Client: What is the starting design, and how does it sit on its target?

The target, archease from the DPANN group: MEIMEPNSAIPKFKYLDHTSEAKFQANGATMEEAFAHSVLAMFNMLTDIKKVKPVLRKEIEIKAPKLDTLLFDFLDQFVVLLDTDGFIANQVDSLKITKKFEMYTLKAIVRGDSYKDYDVHGSLKAITYNDMVIKQQKNGTWIVQVVVDI

The starting minibinder, 64 residues: MTIKEKIIPIIYEIKATVVKLIDEASEVADKSGSEEEKEAAKEAIKAYGDITYELNKLIEELNR

Folding the sequences together gives this model.
Amino acid sequence: MEIMEPNSAIPKFKYLDHTSEAKFQANGATMEEAFAHSVLAMFNMLTDIKKVKPVLRKEIEIKAPKLDTLLFDFLDQFVVLLDTDGFIANQVDSLKITKKFEMYTLKAIVRGDSYKDYDVHGSLKAITYNDMVIKQQKNGTWIVQVVVDI
Amino acid sequence: MTIKEKIIPIIYEIKATVVKLIDEASEVADKSGSEEEKEAAKEAIKAYGDITYELNKLIEELNR
Repeated sequence: MEIMEPNSAIPKFKYLDHTSEAKFQANGATMEEAFAHSVLAMFNMLTDIKKVKPVLRKEIEIKAPKLDTLLFDFLDQFVVLLDTDGFIANQVDSLKITKKFEMYTLKAIVRGDSYKDYDVHGSLKAITYNDMVIKQQKNGTWIVQVVVDI
Repeated sequence: MTIKEKIIPIIYEIKATVVKLIDEASEVADKSGSEEEKEAAKEAIKAYGDITYELNKLIEELNR
């Protein structure tokens, strides 16, 4: 005799999808350093990046006419790389931003590893412009603030 | 393959094309001796930049 739960084909409840957000603020002595630290802040939400081995190398080039779009496109590259390659960044070897006639160019060398060997939690769905900040503080240092969908 | 999964790559392709147009306009204006050409390029770059901003908003929405 088999005892079956009532309504086994109809669940008692379900969870609905709900978009969550995270906000981080990165600091640097320069704008380039603040951009670099924003990459680290983003991936440290997913895993302890101090434990990630910097064995993979990625070259990144982004061109944009505005700094907010430049930051968006830069960070979005890593959302794409995480999705396609499972890449977790933990080190920025270099990052340079130049401007020539209304166009910013960002060039970076970034290191990290594949997520498979690490304790990765949560998700990173999208970069947003919400509450985005790129500013130099009175003491000369820089802040980059970003909200991401998780 | 969902509609989103088909559309998102197309949006990235469009964005890459728009960024290429911005880069070309910037190069032409940088080398030009004409203030009229530089001003026209500045206007085009602004307009194309607004397009890439909106494409980014769409990428965010579709991934939500």

Consultant: Two binder helices lie across the target. The first runs from target D76 and V80 past K63 to the loop around F101. The second also meets that loop, then reaches target F72, D73 and Y129. All structures and binding outcomes here are computer predictions, not measurements.

Client: What does N to R at position 63 do?

Consultant: It ranks higher and becomes the reference, the best design so far. Near the end of helix 2, N63 only grazes target K125 and A126. Arginine rests on A126 and forms a salt bridge with target D76, so its reach and charge probably help.

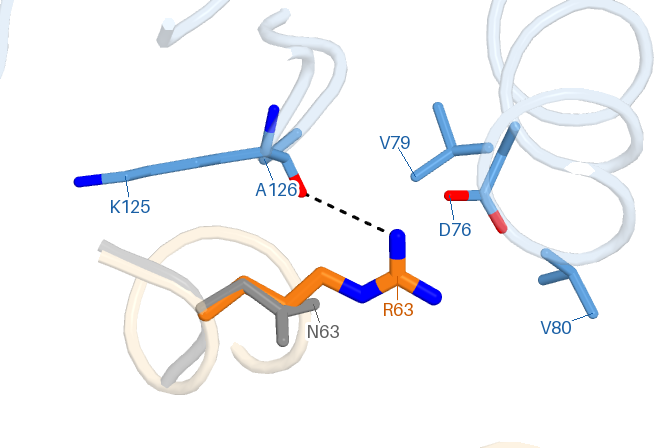
N to R at position 63 near target D76 and A126; old side chains are gray, new ones orange and target residues blue. Dashes in these pictures mark polar contacts in a single prediction; a bond that most other predictions lack is treated as absent in the text.

Client: And D to R at position 23, D to Q at 30, Y to F at 53 and E to I at 60?

Consultant: That candidate ranks far lower, with no reliable placement. Binder D23 pairs with target K63 in the reference, so arginine could bring repulsion, but four simultaneous changes obscure the cause.

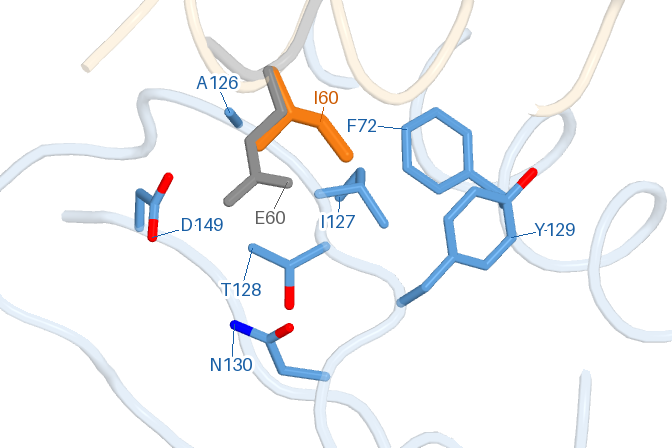
E to I at position 60 near target T128 and D149, overlaid on the earlier pose.

Client: How about V to A at position 19 with D to S at 23?

Consultant: Predicted affinity falls. Both original helix 1 residues lean on target K63. Alanine loses contact and serine cannot keep the salt bridge, which suggests that this lysine favors cover and an opposite charge.

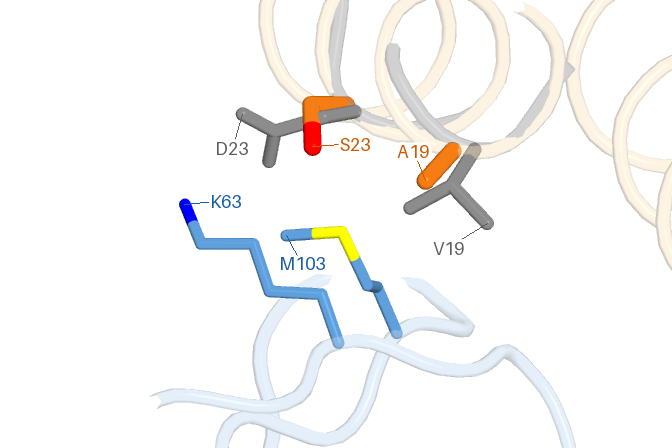
V to A at position 19 and D to S at 23, beside target K63 and M103.

Client: Take I to R at position 22, D to Q at 30, N to P at 56 and R to L at 64.

Consultant: It ranks much lower, and its pose is uncertain. Arginine puts charge where binder I22 meets the nonpolar target P65 and M103. Proline may distort helix 2 and removes hydrogen bonds to target D73 and Y129. Either could contribute.

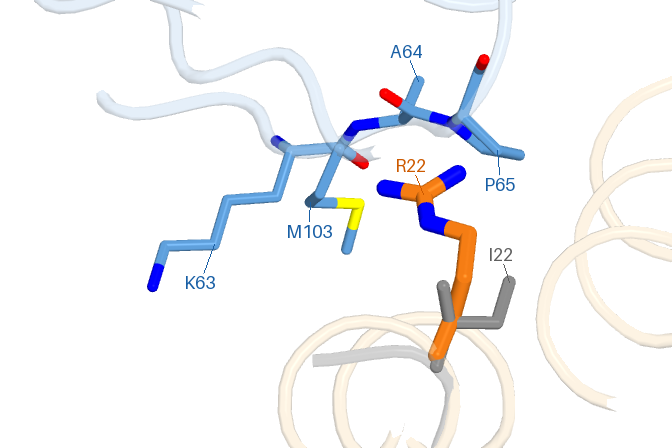
I to R at position 22 near target P65 and M103, overlaid on the earlier pose.

Client: What about E to M at position 60 and R to D at 63?

Consultant: Predicted affinity drops sharply. Methionine removes an acid near target D149 and settles against F72, T128 and Y129, but aspartate forfeits the bridge to target D76. Given the earlier gain from arginine, I suspect position 63, though neither change is isolated.

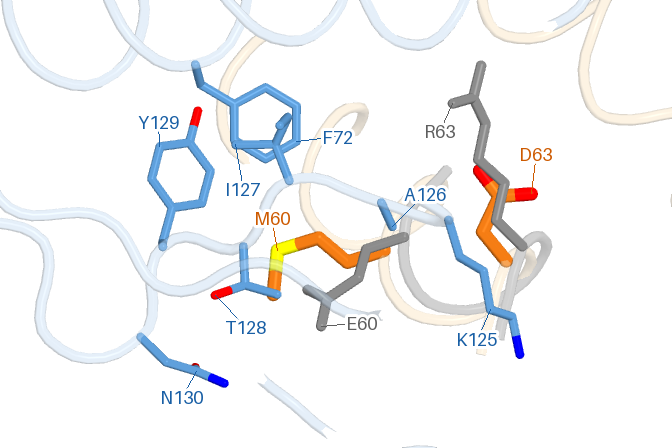
E to M at position 60 and R to D at 63, near target F72, A126 and Y129.

Client: And V to K at position 28 with T to H at 52?

Consultant: This ranks higher, and both changes enter the reference. On helix 2, T52 only brushes target T69, whereas histidine lies against A64 and T69 and hydrogen-bonds to D73. Binder position 28 makes no lasting contact either way, so histidine is the likelier contributor.

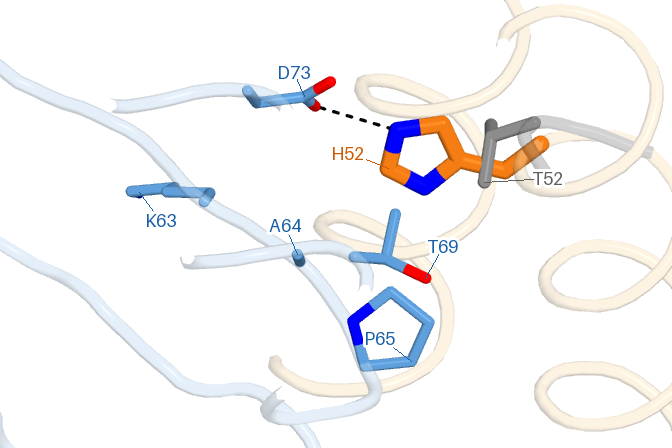
T to H at position 52, with target A64, T69 and D73.

Client: What follows from Y to K at position 12?

Consultant: A large fall in predicted affinity. Early in helix 1, tyrosine hydrogen-bonds to target D76 and covers both D76 and V80. Lysine offers only a salt bridge to D76, apparently a poor exchange for the ring.

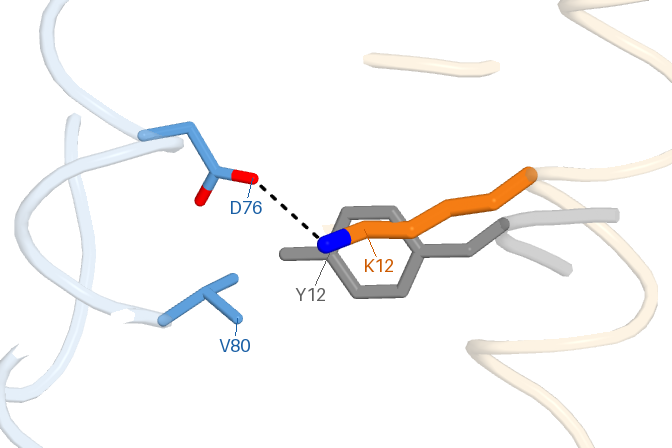
Y to K at position 12, with target D76 and V80.

Client: And I to T at position 45?

Consultant: It ranks far lower. From helix 2, isoleucine touches target F101 and E102; the smaller, polar threonine keeps only E102. Binder S26 also loses its hydrogen bond to the F101 backbone, so nonpolar bulk here may steady that loop.

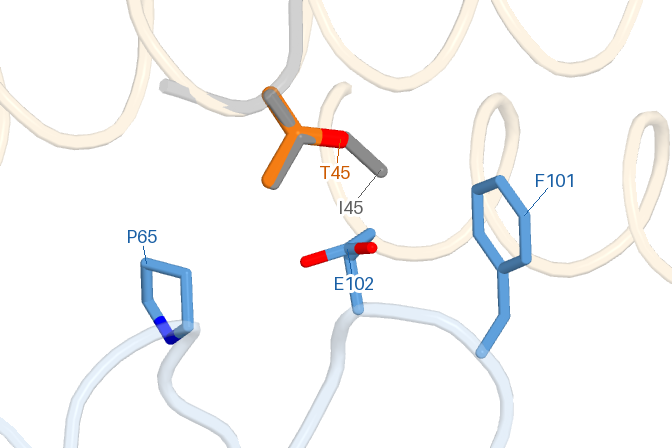
I to T at position 45, near target F101 and E102.

Client: Suppose I to T at position 45 comes with D to G at 50?

Consultant: The pair ranks lower than the reference, though less severely than threonine alone. Target F101 again loses those contacts, and glycine gives up a faint touch on target K66. Binder S26 gains a bond to the target E102 backbone, but why glycine softens the loss is unclear.

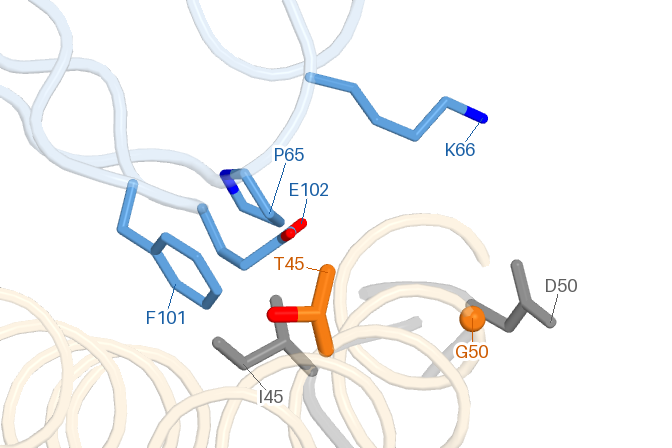
I to T at position 45 and D to G at 50, with target K66, F101 and E102.

Client: Consider I to D at position 22, S to G at 26, K to R at 38 and E to G at 60.

Consultant: Predicted affinity declines. Aspartate loses target P65, G26 drops the hydrogen bonds to the target K100 and F101 backbone, and G60 leaves target T128. Arginine keeps lysine's contact with F101. Lost contacts, and glycines that may loosen the helices, plausibly add up.

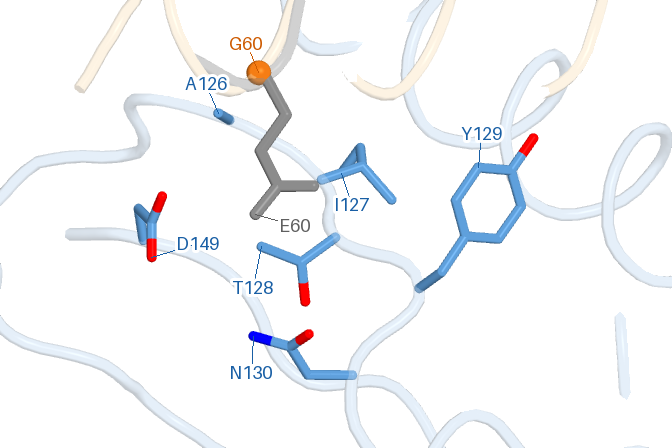
E to G at position 60, near target A126, T128 and D149.

Client: What about K to L at position 42, N to S at 56, K to N at 57 and R to K at 64?

Consultant: The candidate ranks far lower and has no dependable pose. In the reference, binder N56 and K57 both meet target Y129, and N56 also bonds to D73. Shorter side chains may fall short, though the other changes could matter too.

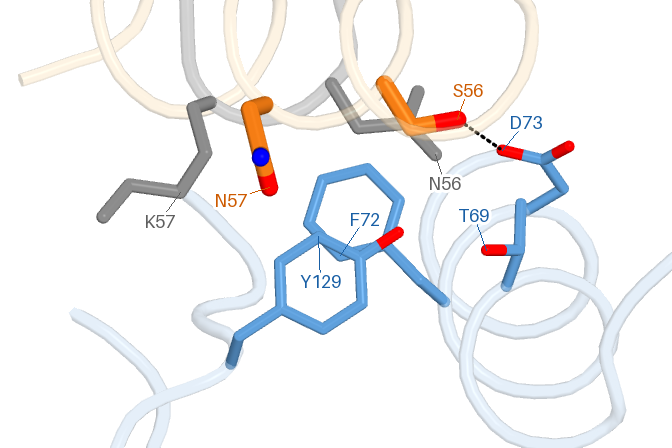
N to S at position 56 and K to N at 57, near target D73 and Y129.

Client: And Y to P at position 12 with N to R at 56?

Consultant: Predicted affinity falls steeply, leaving no trustworthy pose. Proline removes the ring over target V80 and may bend helix 1. Arginine may be too long for asparagine's place among target F72, D73 and Y129.

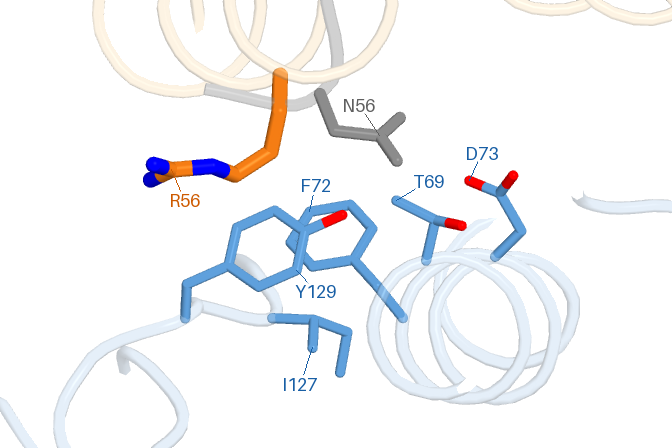
N to R at position 56, with target F72, D73 and Y129.

Client: How do I to L at position 22, A to L at 25, D to E at 30 and L to I at 58 fare?

Consultant: Predicted affinity rises, and all four carry into the reference. Binder L22 keeps target P65 and M103, positions 25 and 58 have no steady target contact, and E30 loses aspartate's bridge to target K100. These contacts don't explain the gain; better helix stability is one possibility.

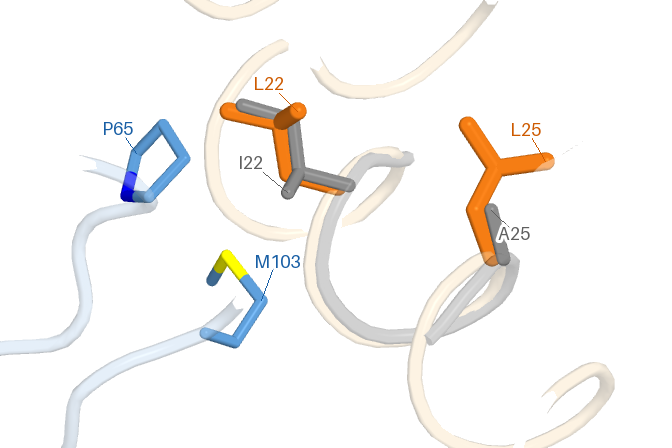
I to L at position 22 and A to L at 25, near target P65 and M103.

Client: Take L to A at position 22, I to N at 45, Y to R at 53 and R to K at 63.

Consultant: It ranks much lower, without a credible placement. The changes strip nonpolar bulk facing target P65 and F101, remove a ring beside target Y129, and shorten the residue now bridging to target D83. Their effects cannot be separated.

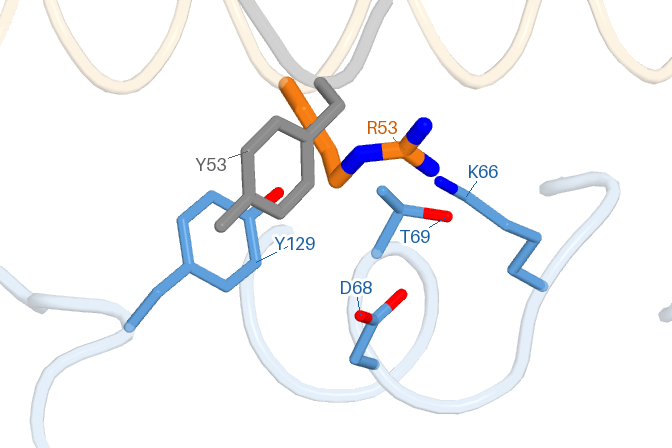
Y to R at position 53 near target K66 and Y129, overlaid on the earlier pose.

Client: And V to M at position 18, D to E at 23, I to V at 45 and Y to E at 53?

Consultant: Predicted affinity falls. Binder M18 stays off the target and E23 preserves the bridge to target K63, but valine loses target F101. E53 pairs with target K66, yet leaves T69 and approaches the like-charged D68, which may offset the new bridge.

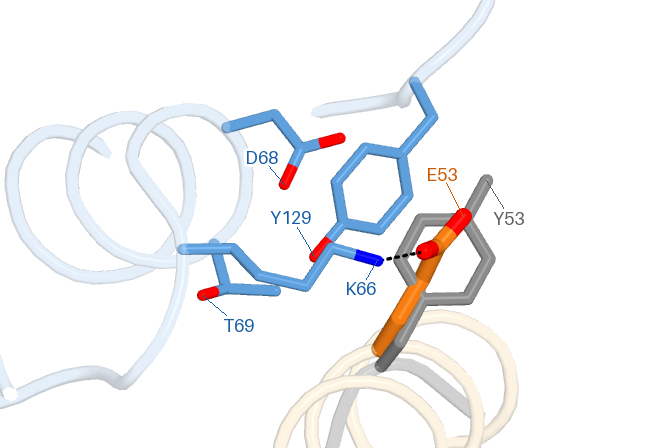
Y to E at position 53, with target K66, D68 and Y129.

Client: What does S to I at position 26 do?

Consultant: This one ranks lower. Isoleucine still touches target K100 and F101 but has no hydroxyl to bond with their backbone. Those hydrogen bonds seem more useful than extra bulk on this part of helix 1.

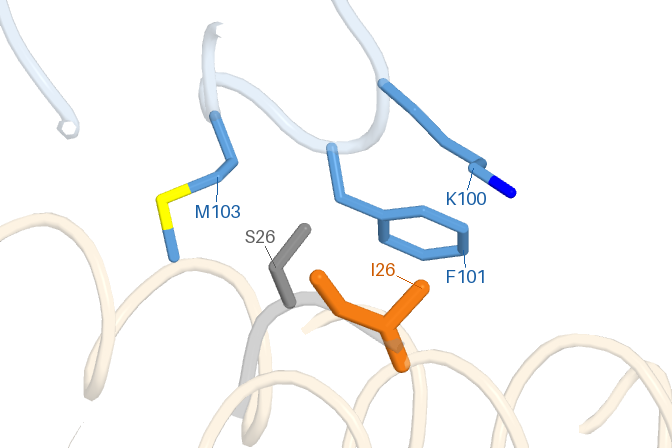
S to I at position 26, with target K100, F101 and M103.

Client: And S to P at position 26 with E to L at 30?

Consultant: Predicted affinity drops a long way. Both new residues touch target F101, but serine's hydrogen bonds vanish, and binder K38 and A41 lose F101. Proline may kink helix 1, though leucine's share is unknown.

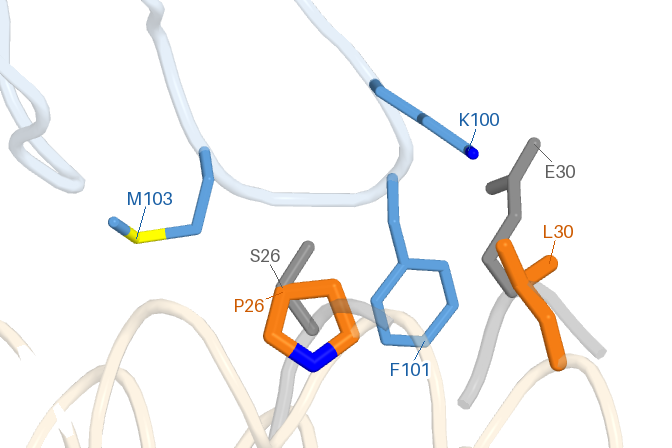
S to P at position 26 and E to L at 30, near target K100 and F101.

Client: How about L to F at position 22?

Consultant: It ranks far lower. Leucine fits against target P65 and M103, whereas phenylalanine only skims M103, and binder Y48 takes up those contacts. The rigid ring probably has the wrong shape for this patch.

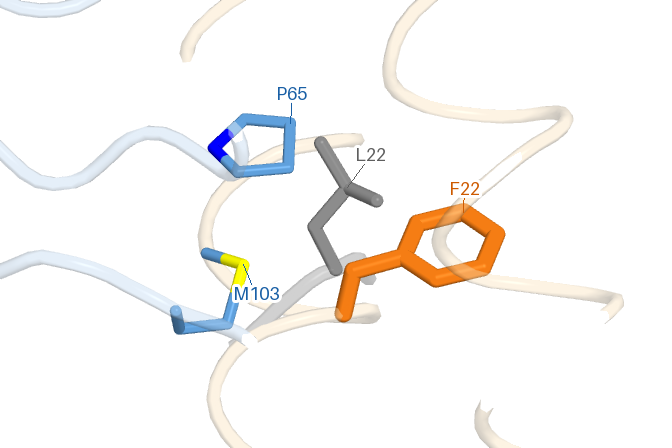
L to F at position 22, with target P65 and M103.

Client: And Y to K at position 12, K to E at 38, A to R at 47 and Y to L at 53?

Consultant: Predicted affinity falls heavily. Binder E38 keeps target F101, L53 keeps target T69 and Y129, and R47 makes no steady contact. K12 again loses target V80; since that change is so costly alone, it may account for the result.

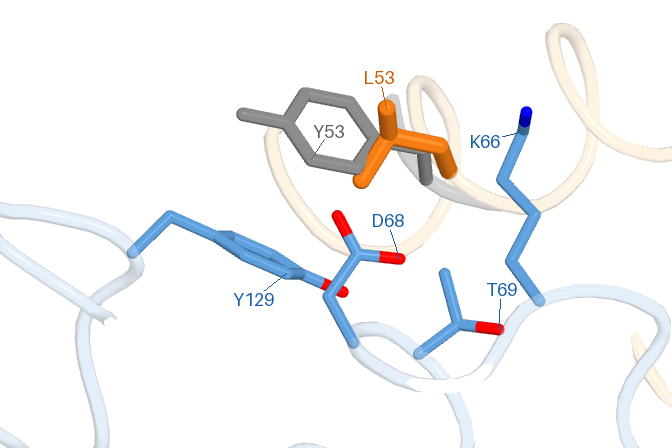
Y to L at position 53, near target T69 and Y129.

Client: Which design is best overall?

Consultant: The reference carrying L22, L25, K28, E30, H52, I58 and R63. It ranks far higher than the start, with a confidently predicted interface.

Its sequence: MTIKEKIIPIIYEIKATVVKLLDELSEKAEKSGSEEEKEAAKEAIKAYGDIHYELNKIIEELRR

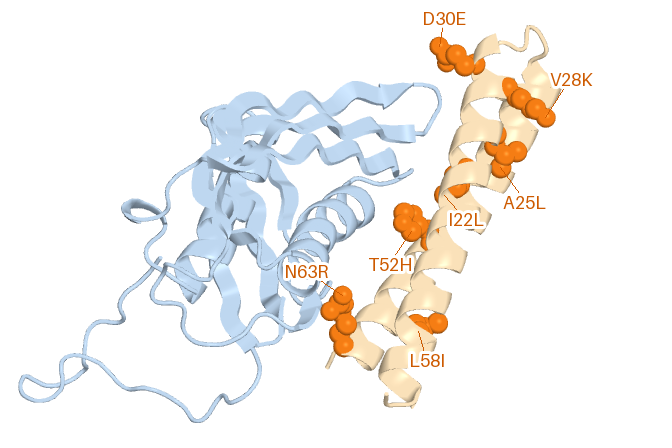
The final complex, with target pale blue, binder pale orange and side chains that differ from the start as orange spheres.

Client: So what does this target want from a binder?

Consultant: On helix 1, the predictions favor tyrosine at 12 over target D76 and V80, leucine or isoleucine at 22 against P65 and M103, and serine at 26 for the loop backbone. On helix 2, they favor isoleucine at 45 against target F101 and arginine at 63 reaching D76 or D83. Evidence from combined changes also supports an acid at 23 for target K63, histidine at 52 and asparagine at 56 for target D73, and tyrosine at 53 beside target Y129.

They disfavor trading Y12's ring for a charge, an aromatic at 22, a smaller side chain at 45, losing the hydroxyl at 26 and, less certainly, prolines within the helices.